Biochemist: The target is a BTB domain-containing protein from Aspergillus: MLDYLYRGDYDEHELATEAQRYQDQGPALPKYANAMMHVTANKYAIRGLKDLTEKRLVSNLIHEWNDTNFIQLIQYVYGPRTPANSTLQTIVAQFAARHVSTLREFQSFHEVLKRFPDFMYVFSSEMMERVIQLEKEAL

The starting design is a 94-residue minibinder: QRRRHRDRDRDSRGDRRRRRRRKLARLRRYIRFLRYIEEFYEFLAFHLLAEYRSGDDDPVLDEVLKIVLEQLREIEERIKRLERIAARIQRELQ

Predicted starting complex, target first:
């Protein structure tokens, strides 16, 4: 966050490296860096940083997709550190809906659906939105 | 003059049939997608119901089960509607 306040930007790799020193163990910290910074930006109401983190998270999910890492990201985004109704929750549910064909093969995905009713609700809404959009194109 | 008129009418009729065939193909792909989603939710519902009936339910499972059953109902309604539309288009092509 301090880098953003002074430079208008941040380095995902430097943030992940620094966080790894103190937070041990989380799954690959670069995949969480944008989500963690979004939570911080939302907490301090820094709209520019919030927008930057959203764009970077989306780009990372598009270009570096990994089902197992993504399932762990769901647990962070719907966990206690992330505010309810955050844009992160919508973004994650949208990507889950797009990747359901491979995600459904993982037992950990089924466990996340059972453990997080808010995720199940938003995910199901996004699945239905895709259906409605495809129906409009077909009709 | 007469020949040109007939050729335009035939081309227009042929174009309408091709559009209907493409629409029917798109619609059938969407129905297969809906049945895939339905199967996924049916799998979830089956396992949630088994856990619920075992008597060690926690309220989270009940909430999730309600969501799954509502989605199944909505998906089934959409499939029925889309199948009626596909059947109408199929009859128009005959």
């Amino acid at each position: 966050m301090l880098d953003y306040l002074y430079r208008g930007d941040y380095d995902e790799h430097e943030l992940a490296t620094e966080a790894q020193r103190y937070q041990d163990q989380g799954p690959a910290l670069p995949k969480y860096a944008n989500a963690m910074m979004h939570v911080t930006a939302n907490k301090y109401a820094i709209r520019g940083l919030k927008d930057l983190t959203e764009k970077r998270l989306v780009s990372n999910l598009i270009h570096e997709w990994n089902d197992t890492n993504f399932i762990q990201l769901i647990q962070y985004v719907y966990g206690p550190r992330t505010p309810a109704n955050s844009t992160l929750q919508t973004i994650v549910a949208q990507f889950a809906a797009r990747h359901v064909s491979t995600l459904r093969e993982f037992q950990s995905f089924h466990e996340v659906l059972k453990r997080f009713p808010d995720f199940m609700y938003v995910f199901s809404s996004e699945m239905m939105e895709r259906v409605i959009q495809l129906e409009k194109e077909a009709l | 003059q007469r020949r040109r008129h007939r050729d335009r009418d035939r081309d227009s009729r042929g174009d309408r049939r091709r559009r209907r065939r493409r629409k029917l193909a798109r619609l059938r792909r969407y129905i297969r997608f809906l049945r895939y989603i339905e199967e996924f939710y049916e799998f979830l519902a089956f396992h949630l119901l088994a856990e619920y009936r075992s008597g060690d339910d926690d309220p989270v499972l009940d909430e999730v089960l309600k969501i799954v059953l509502e989605q199944l109902r909505e998906i089934e309604e959409r499939i029925k509607r889309l199948e009626r539309i596909a059947a109408r288009i199929q009859r128009e092509l005959q």

Where do they meet?

Structural biologist: Two binder helices lie against the target's helical C-terminal region. The target offers nonpolar side chains such as Leu113, Pro117, Met120, Met127 and Leu134, with charged Arg104, Lys114 and Glu135 around them. Every swap is in the binder, and residues numbered 100 or above are the target's. All structures and outcomes here are computed predictions, untested by experiment.

Biochemist: Call the best design so far the reference. Does I67L undermine what it already does well?

Structural biologist: Yes, the prediction is that it does. Ile67, on the binder's second helix, rests against Met120 and Tyr121. With leucine there is no reliable placement on the target. The two are equally large and similarly greasy, so the position of the branch may matter.

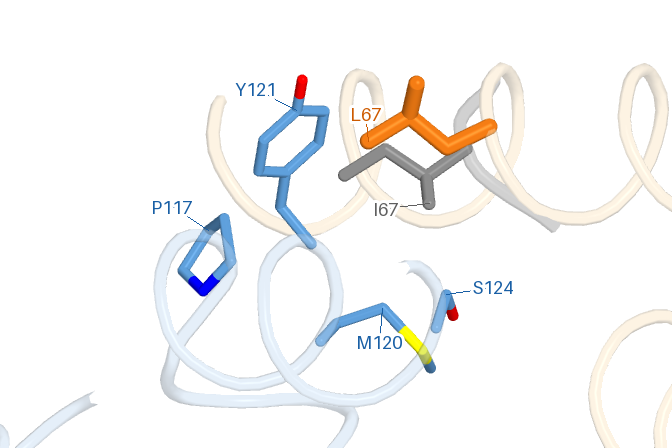
I67L overlaid on the reference pose near target Pro117, Met120, Tyr121 and Ser124, with the old side chain gray, the new one orange and target residues blue. These views use one predicted model apiece and draw its polar contacts as dashes; the text goes by what most predictions agree on, which may be fewer bonds.

Biochemist: Does L61W with Q71E help or hurt?

Structural biologist: It hurts predicted binding. On the second helix, Leu61 only grazes Lys114, while Gln71 sits against Ser124. The variant adds bulk at one and negative charge at the other, and its pose is uncertain. Either swap could be responsible.

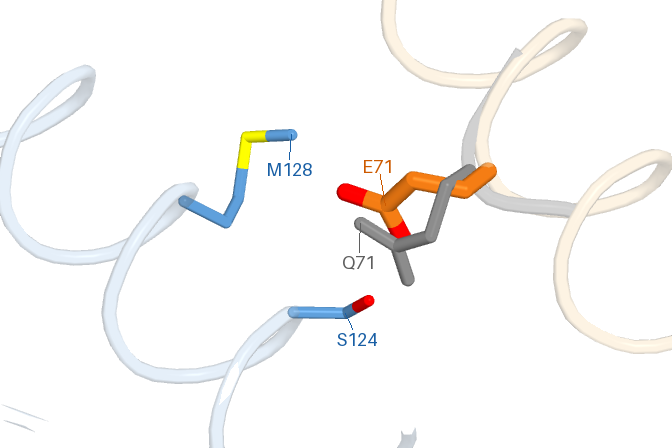
Q71E overlaid on the reference pose, with target Ser124 and Met128.

Biochemist: Any binding benefit from R78A?

Structural biologist: None, it's a predicted liability. Arg78, further along that helix, lies against Met128 and Ile132 and forms a salt bridge with Glu135. Alanine has neither the reach nor the charge for that, which may be why no dependable pose emerges.

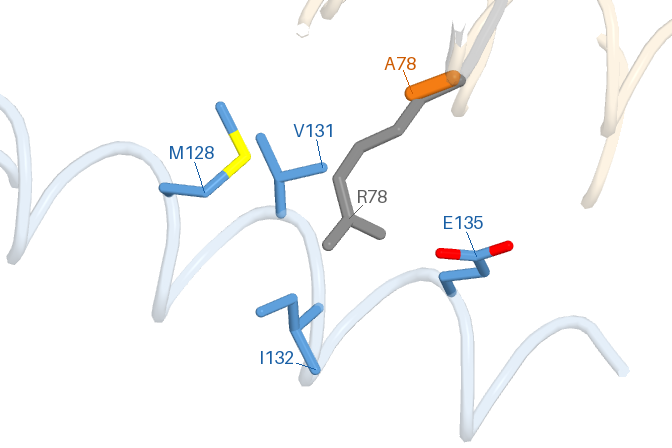
R78A overlaid on the reference pose, with target Met128, Val131, Ile132 and Glu135.

Biochemist: Tell me whether D58W with R81K raises, lowers or preserves binding.

Structural biologist: It lowers it in the model, leaving the placement unsettled. Asp58 is in a loop with no lasting target contact, and Arg81 on the second helix pairs with Glu135. Lysine keeps the charge but is shorter, while tryptophan puts a large ring in the loop. Their effects can't be separated.

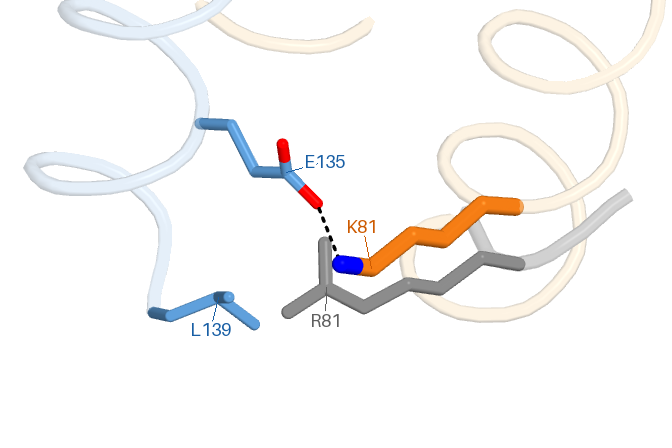
R81K with target Glu135 and Leu139.

Biochemist: Is E63R with I67V a gain in affinity?

Structural biologist: No, expected affinity falls. Glu63, on the second helix, touches Pro117 and sits near the like-charged Asp118, so arginine looks sensible on paper. But valine also shortens the side chain facing Met120 and Tyr121. The pair has no convincing pose, and the charge reversal can't be judged alone.

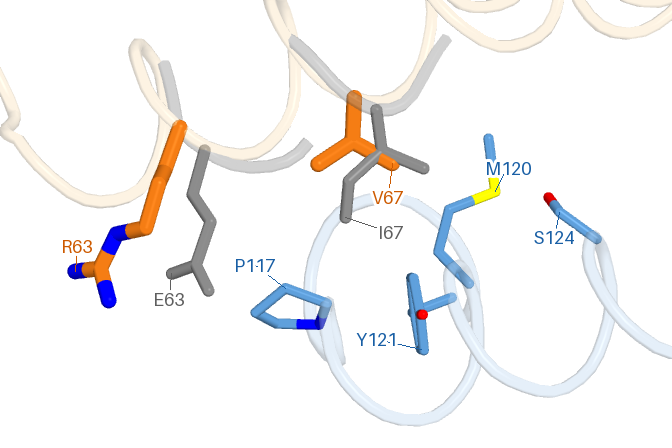
I67V and E63R with target Pro117, Met120, Tyr121 and Ser124.

Biochemist: Good or bad for binding: R78I?

Structural biologist: Bad, by prediction, and the docking is uncertain. Isoleucine offers a nonpolar surface for Met128 and Ile132 but cannot pair with Glu135. Since alanine also loses, I infer that this position needs arginine's length, its charge or both.

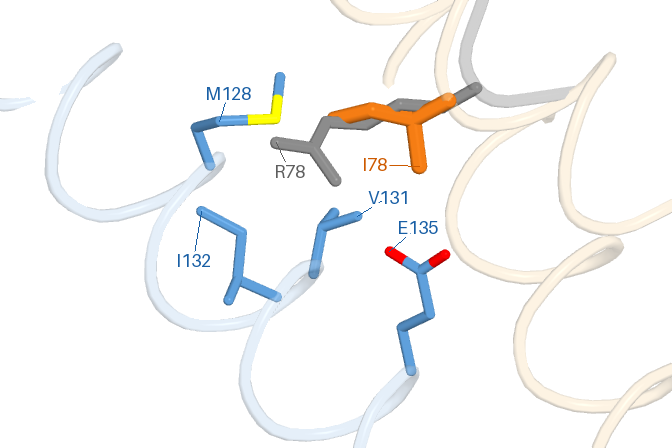
R78I overlaid on the reference pose, with target Met128, Val131, Ile132 and Glu135.

Biochemist: Does Y36M undercut the reference's hold on the target?

Structural biologist: No, it's predicted to build on it, and the variant becomes the reference. Tyr36, on the first helix, contacts Ser101 and Arg104 and hydrogen-bonds to that arginine. Met36 keeps both neighbors without the hydrogen bond. A flexible side chain may fit there better than a rigid ring.

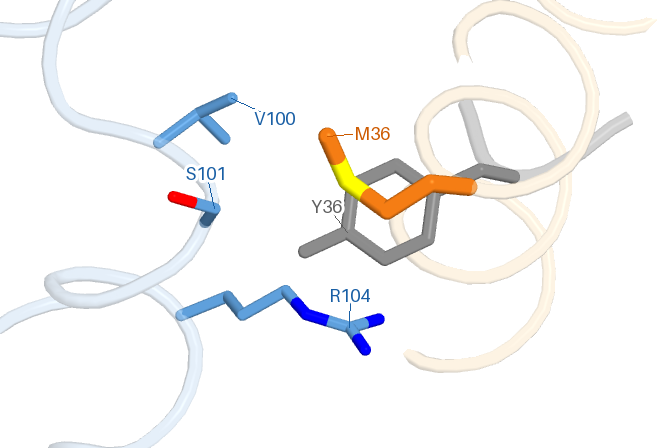
Y36M with target Val100, Ser101 and Arg104.

Biochemist: Does I75R help or hurt?

Structural biologist: It hurts badly in the prediction. Ile75, on the second helix, only brushes Met128, yet with arginine the binder has no trustworthy placement. A long, charged side chain is probably hard to accommodate beside that nonpolar patch.

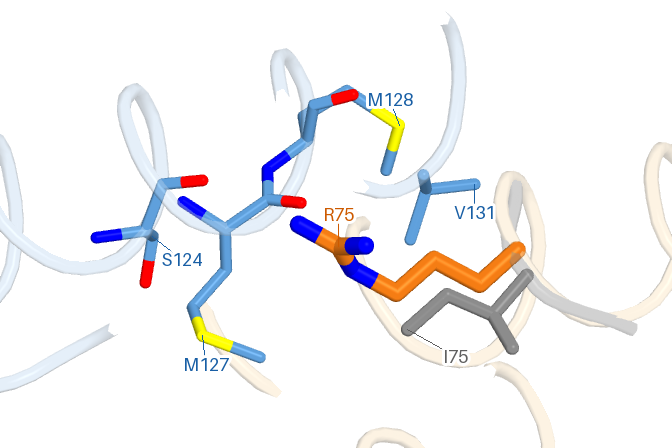
I75R overlaid on the reference pose, with target Ser124, Met127, Met128 and Val131.

Biochemist: Any benefit from F43Y together with I75V?

Structural biologist: Yes, a predicted benefit, and both carry forward. On the first helix, Tyr43 leans on His110 as Phe43 does, adding a polar hydroxyl to the ring. The smaller Val75 gives up the faint touch on Met128. These contacts don't explain the gain, and neither swap can claim it alone.

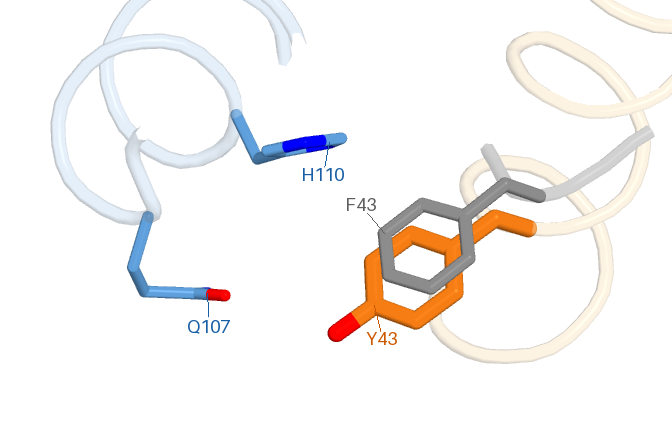
F43Y with target Gln107 and His110.

Biochemist: Does L27V raise, lower or preserve binding?

Structural biologist: It roughly preserves predicted binding, so the reference keeps Leu27. Either side chain, on the first helix, just skims Ala138 and Leu139 at the target's tip. So light a contact seems to tolerate a smaller residue.

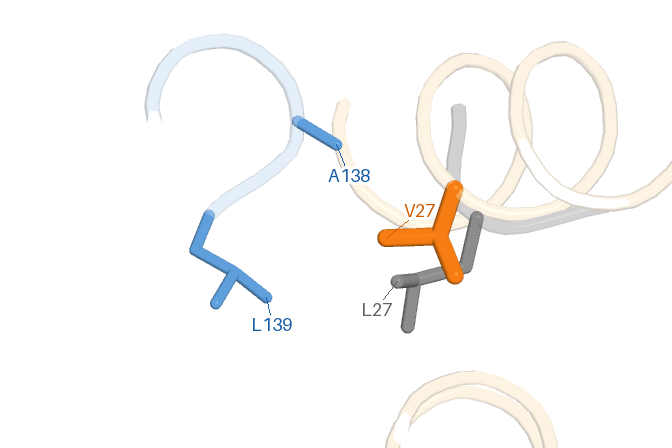
L27V with target Ala138 and Leu139.

Biochemist: Is L44I a gain-of-affinity swap?

Structural biologist: No, it sharply reduces predicted affinity. Leu44, on the first helix, nestles against Leu113 and Lys114, whereas Ile44 meets Met120 instead. Elsewhere, Phe33 loses Arg130, Leu48 loses Lys114 and Glu63 loses Pro117. Branching closer to the backbone may shift how both helices sit.

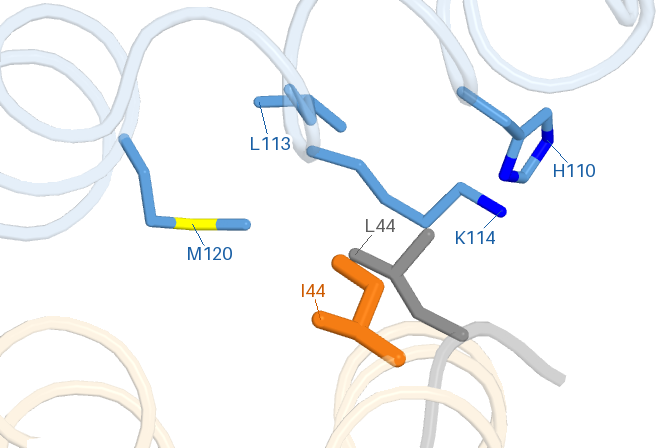
L44I with target His110, Leu113, Lys114 and Met120.

Biochemist: Good or bad for binding: F33Y?

Structural biologist: Good, in the model, and this is the new reference. Phe33, on the first helix, touches Arg130 and Leu134, while Tyr33 keeps only Leu134. Met36 picks up Val100, and Arg26 loses its hydrogen bond to the Glu137 backbone. The helix may settle a little differently, but the contacts give no clear reason for the gain.

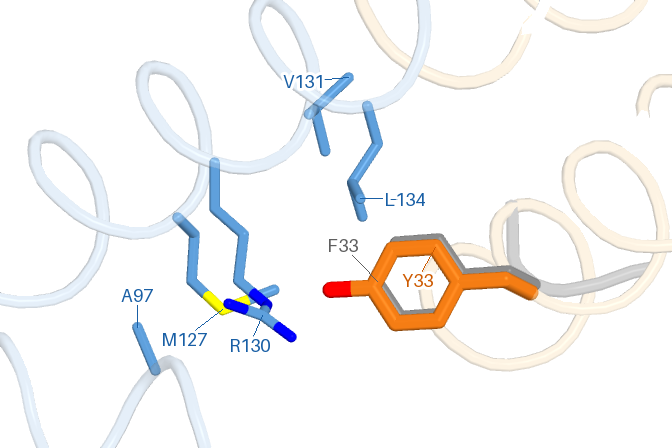
F33Y with target Ala97, Met127, Arg130, Val131 and Leu134.

Biochemist: Does R8A undermine what the reference does well?

Structural biologist: No, it keeps pace in the prediction, and the reference stays as it is. Position 8 lies early in the first helix, where neither arginine nor alanine makes a lasting target contact. That charge appears to matter little.

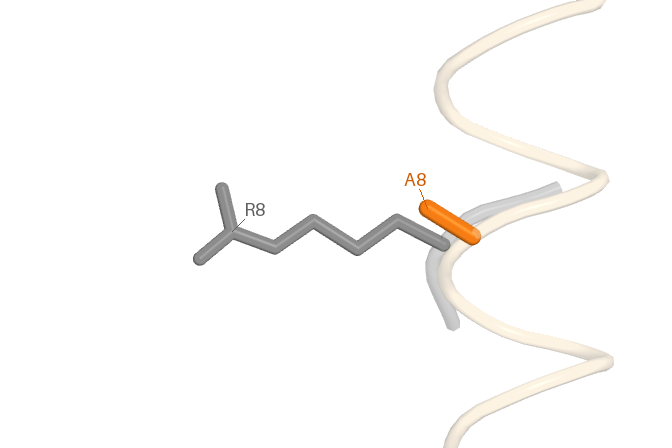
R8A, with no target residue near enough to be drawn.

Biochemist: Does Y41N help or hurt?

Structural biologist: It's predicted to hurt a great deal. In the reference, Tyr41 on the first helix lightly touches Met120, Phe123, Ser124 and Met127. With asparagine the pose becomes doubtful. The ring may cover this largely nonpolar patch in a way a short, polar amide cannot.

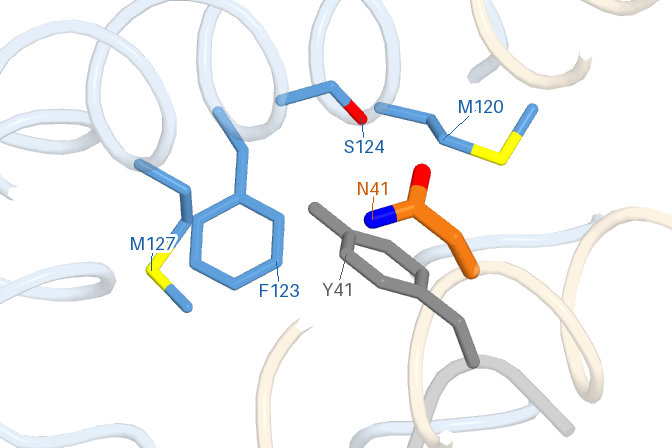
Y41N with target Met120, Phe123, Ser124 and Met127.

Biochemist: Any binding benefit from E39W?

Structural biologist: None, it's a large predicted liability. Glu39, on the first helix, forms a salt bridge with Arg104 in the reference. Tryptophan replaces that charge with a bulky ring, and no reliable pose remains. The lost pairing, crowding or both could be the cause.

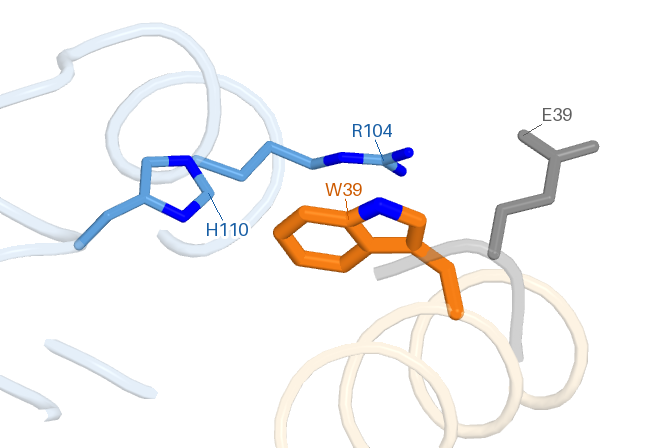
E39W with target Arg104 and His110.

Biochemist: Does Q71N with R78A raise, lower or preserve binding?

Structural biologist: It lowers modelled binding considerably. The shorter Asn71 contacts Met128 instead of Ser124, and Ala78 gives up the salt bridge, merely grazing Val131 and Glu135. Tyr41 gains contact with Ser124 and Met127, including a hydrogen bond to the Ser124 backbone, but Lys23 loses Leu139, Phe40 loses His110 and Leu48 loses Lys114. R78A is unfavorable alone in the starting design, so it probably contributes. Asparagine's share is unknown.

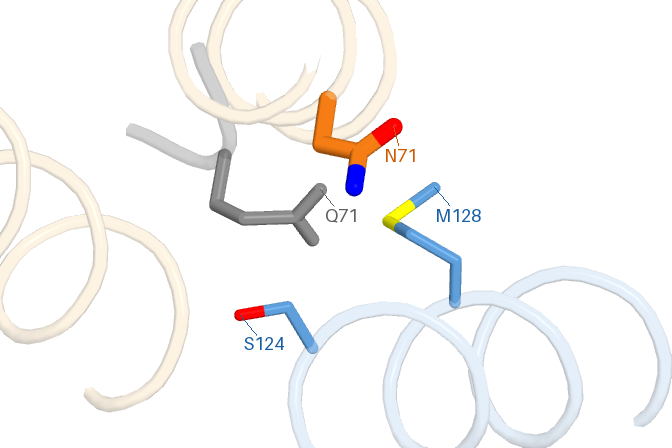
Q71N with target Ser124 and Met128.

Biochemist: Is L34A a gain-of-affinity swap?

Structural biologist: No, predicted affinity is about unchanged, and Leu34 stays. On the first helix it contacts Val131, which alanine doesn't steadily reach. Tyr33 and Ile37 take up Val131 instead, perhaps compensating. Phe40 trades Phe109 for Met127, and Leu48 and Glu51 both lose Lys114.

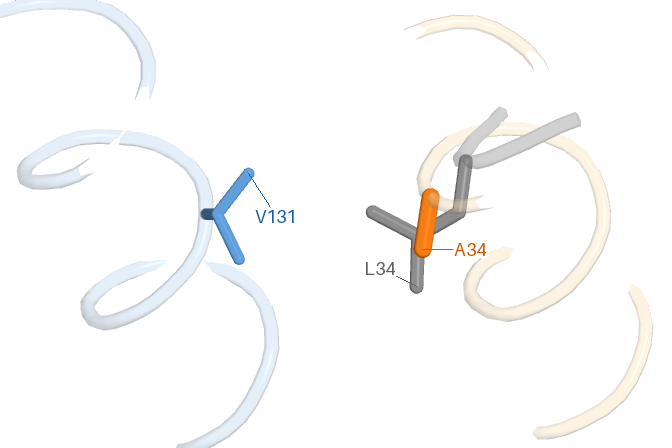
L34A with target Val131.

Biochemist: Which design comes out best overall?

Structural biologist: The one carrying F33Y, Y36M, F43Y and I75V. It is predicted to bind far better than the start, with a confidently modelled interface. Its sequence is: QRRRHRDRDRDSRGDRRRRRRRKLARLRRYIRYLRMIEEFYEYLAFHLLAEYRSGDDDPVLDEVLKIVLEQLREVEERIKRLERIAARIQRELQ

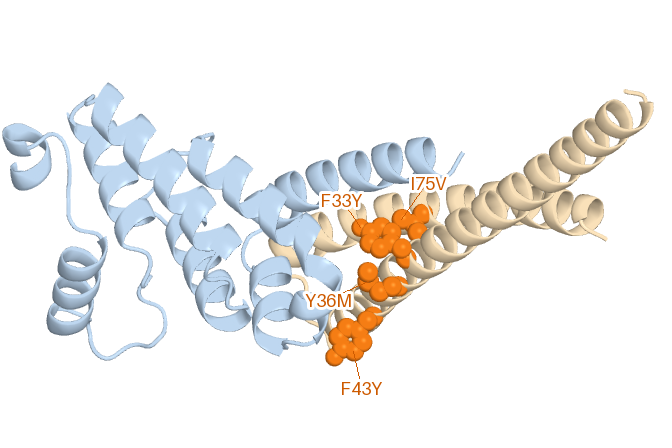
The final complex, with the target pale blue, the binder pale orange and side chains that differ from the start as orange spheres.

Biochemist: So what does this target want from a binder?

Structural biologist: The predictions favor a broad nonpolar face on two helices. On the first, Phe40 sits among the target's Val100, Arg104, Phe109, His110, Leu113 and Phe123, while Ile37 covers Met127 and Tyr30 covers Leu134. On the second, Val64, Ile67 and Val68 gather around Met120. Those contacts come from the model, and of these residues only Ile67 is varied.

The swaps favor flexible methionine at 36, tyrosine at 33 and 41, leucine at 44 and isoleucine at 67. Tyr43 and Val75 are favored as a pair. Around that face, the predictions favor complementary charges: Glu39 for the target's Arg104, and Arg78 for its Glu135. Arg81 also pairs with Glu135, and Glu51 with Lys114, though the evidence for needing them is weaker.

They argue against exchanging leucine and isoleucine at 44 or 67, putting arginine at 75, shrinking 41 to a small polar residue, or replacing the charges at 39 and 78 with nonpolar side chains. Positions 8, 27 and 34 accept the smaller residues tried with little predicted change.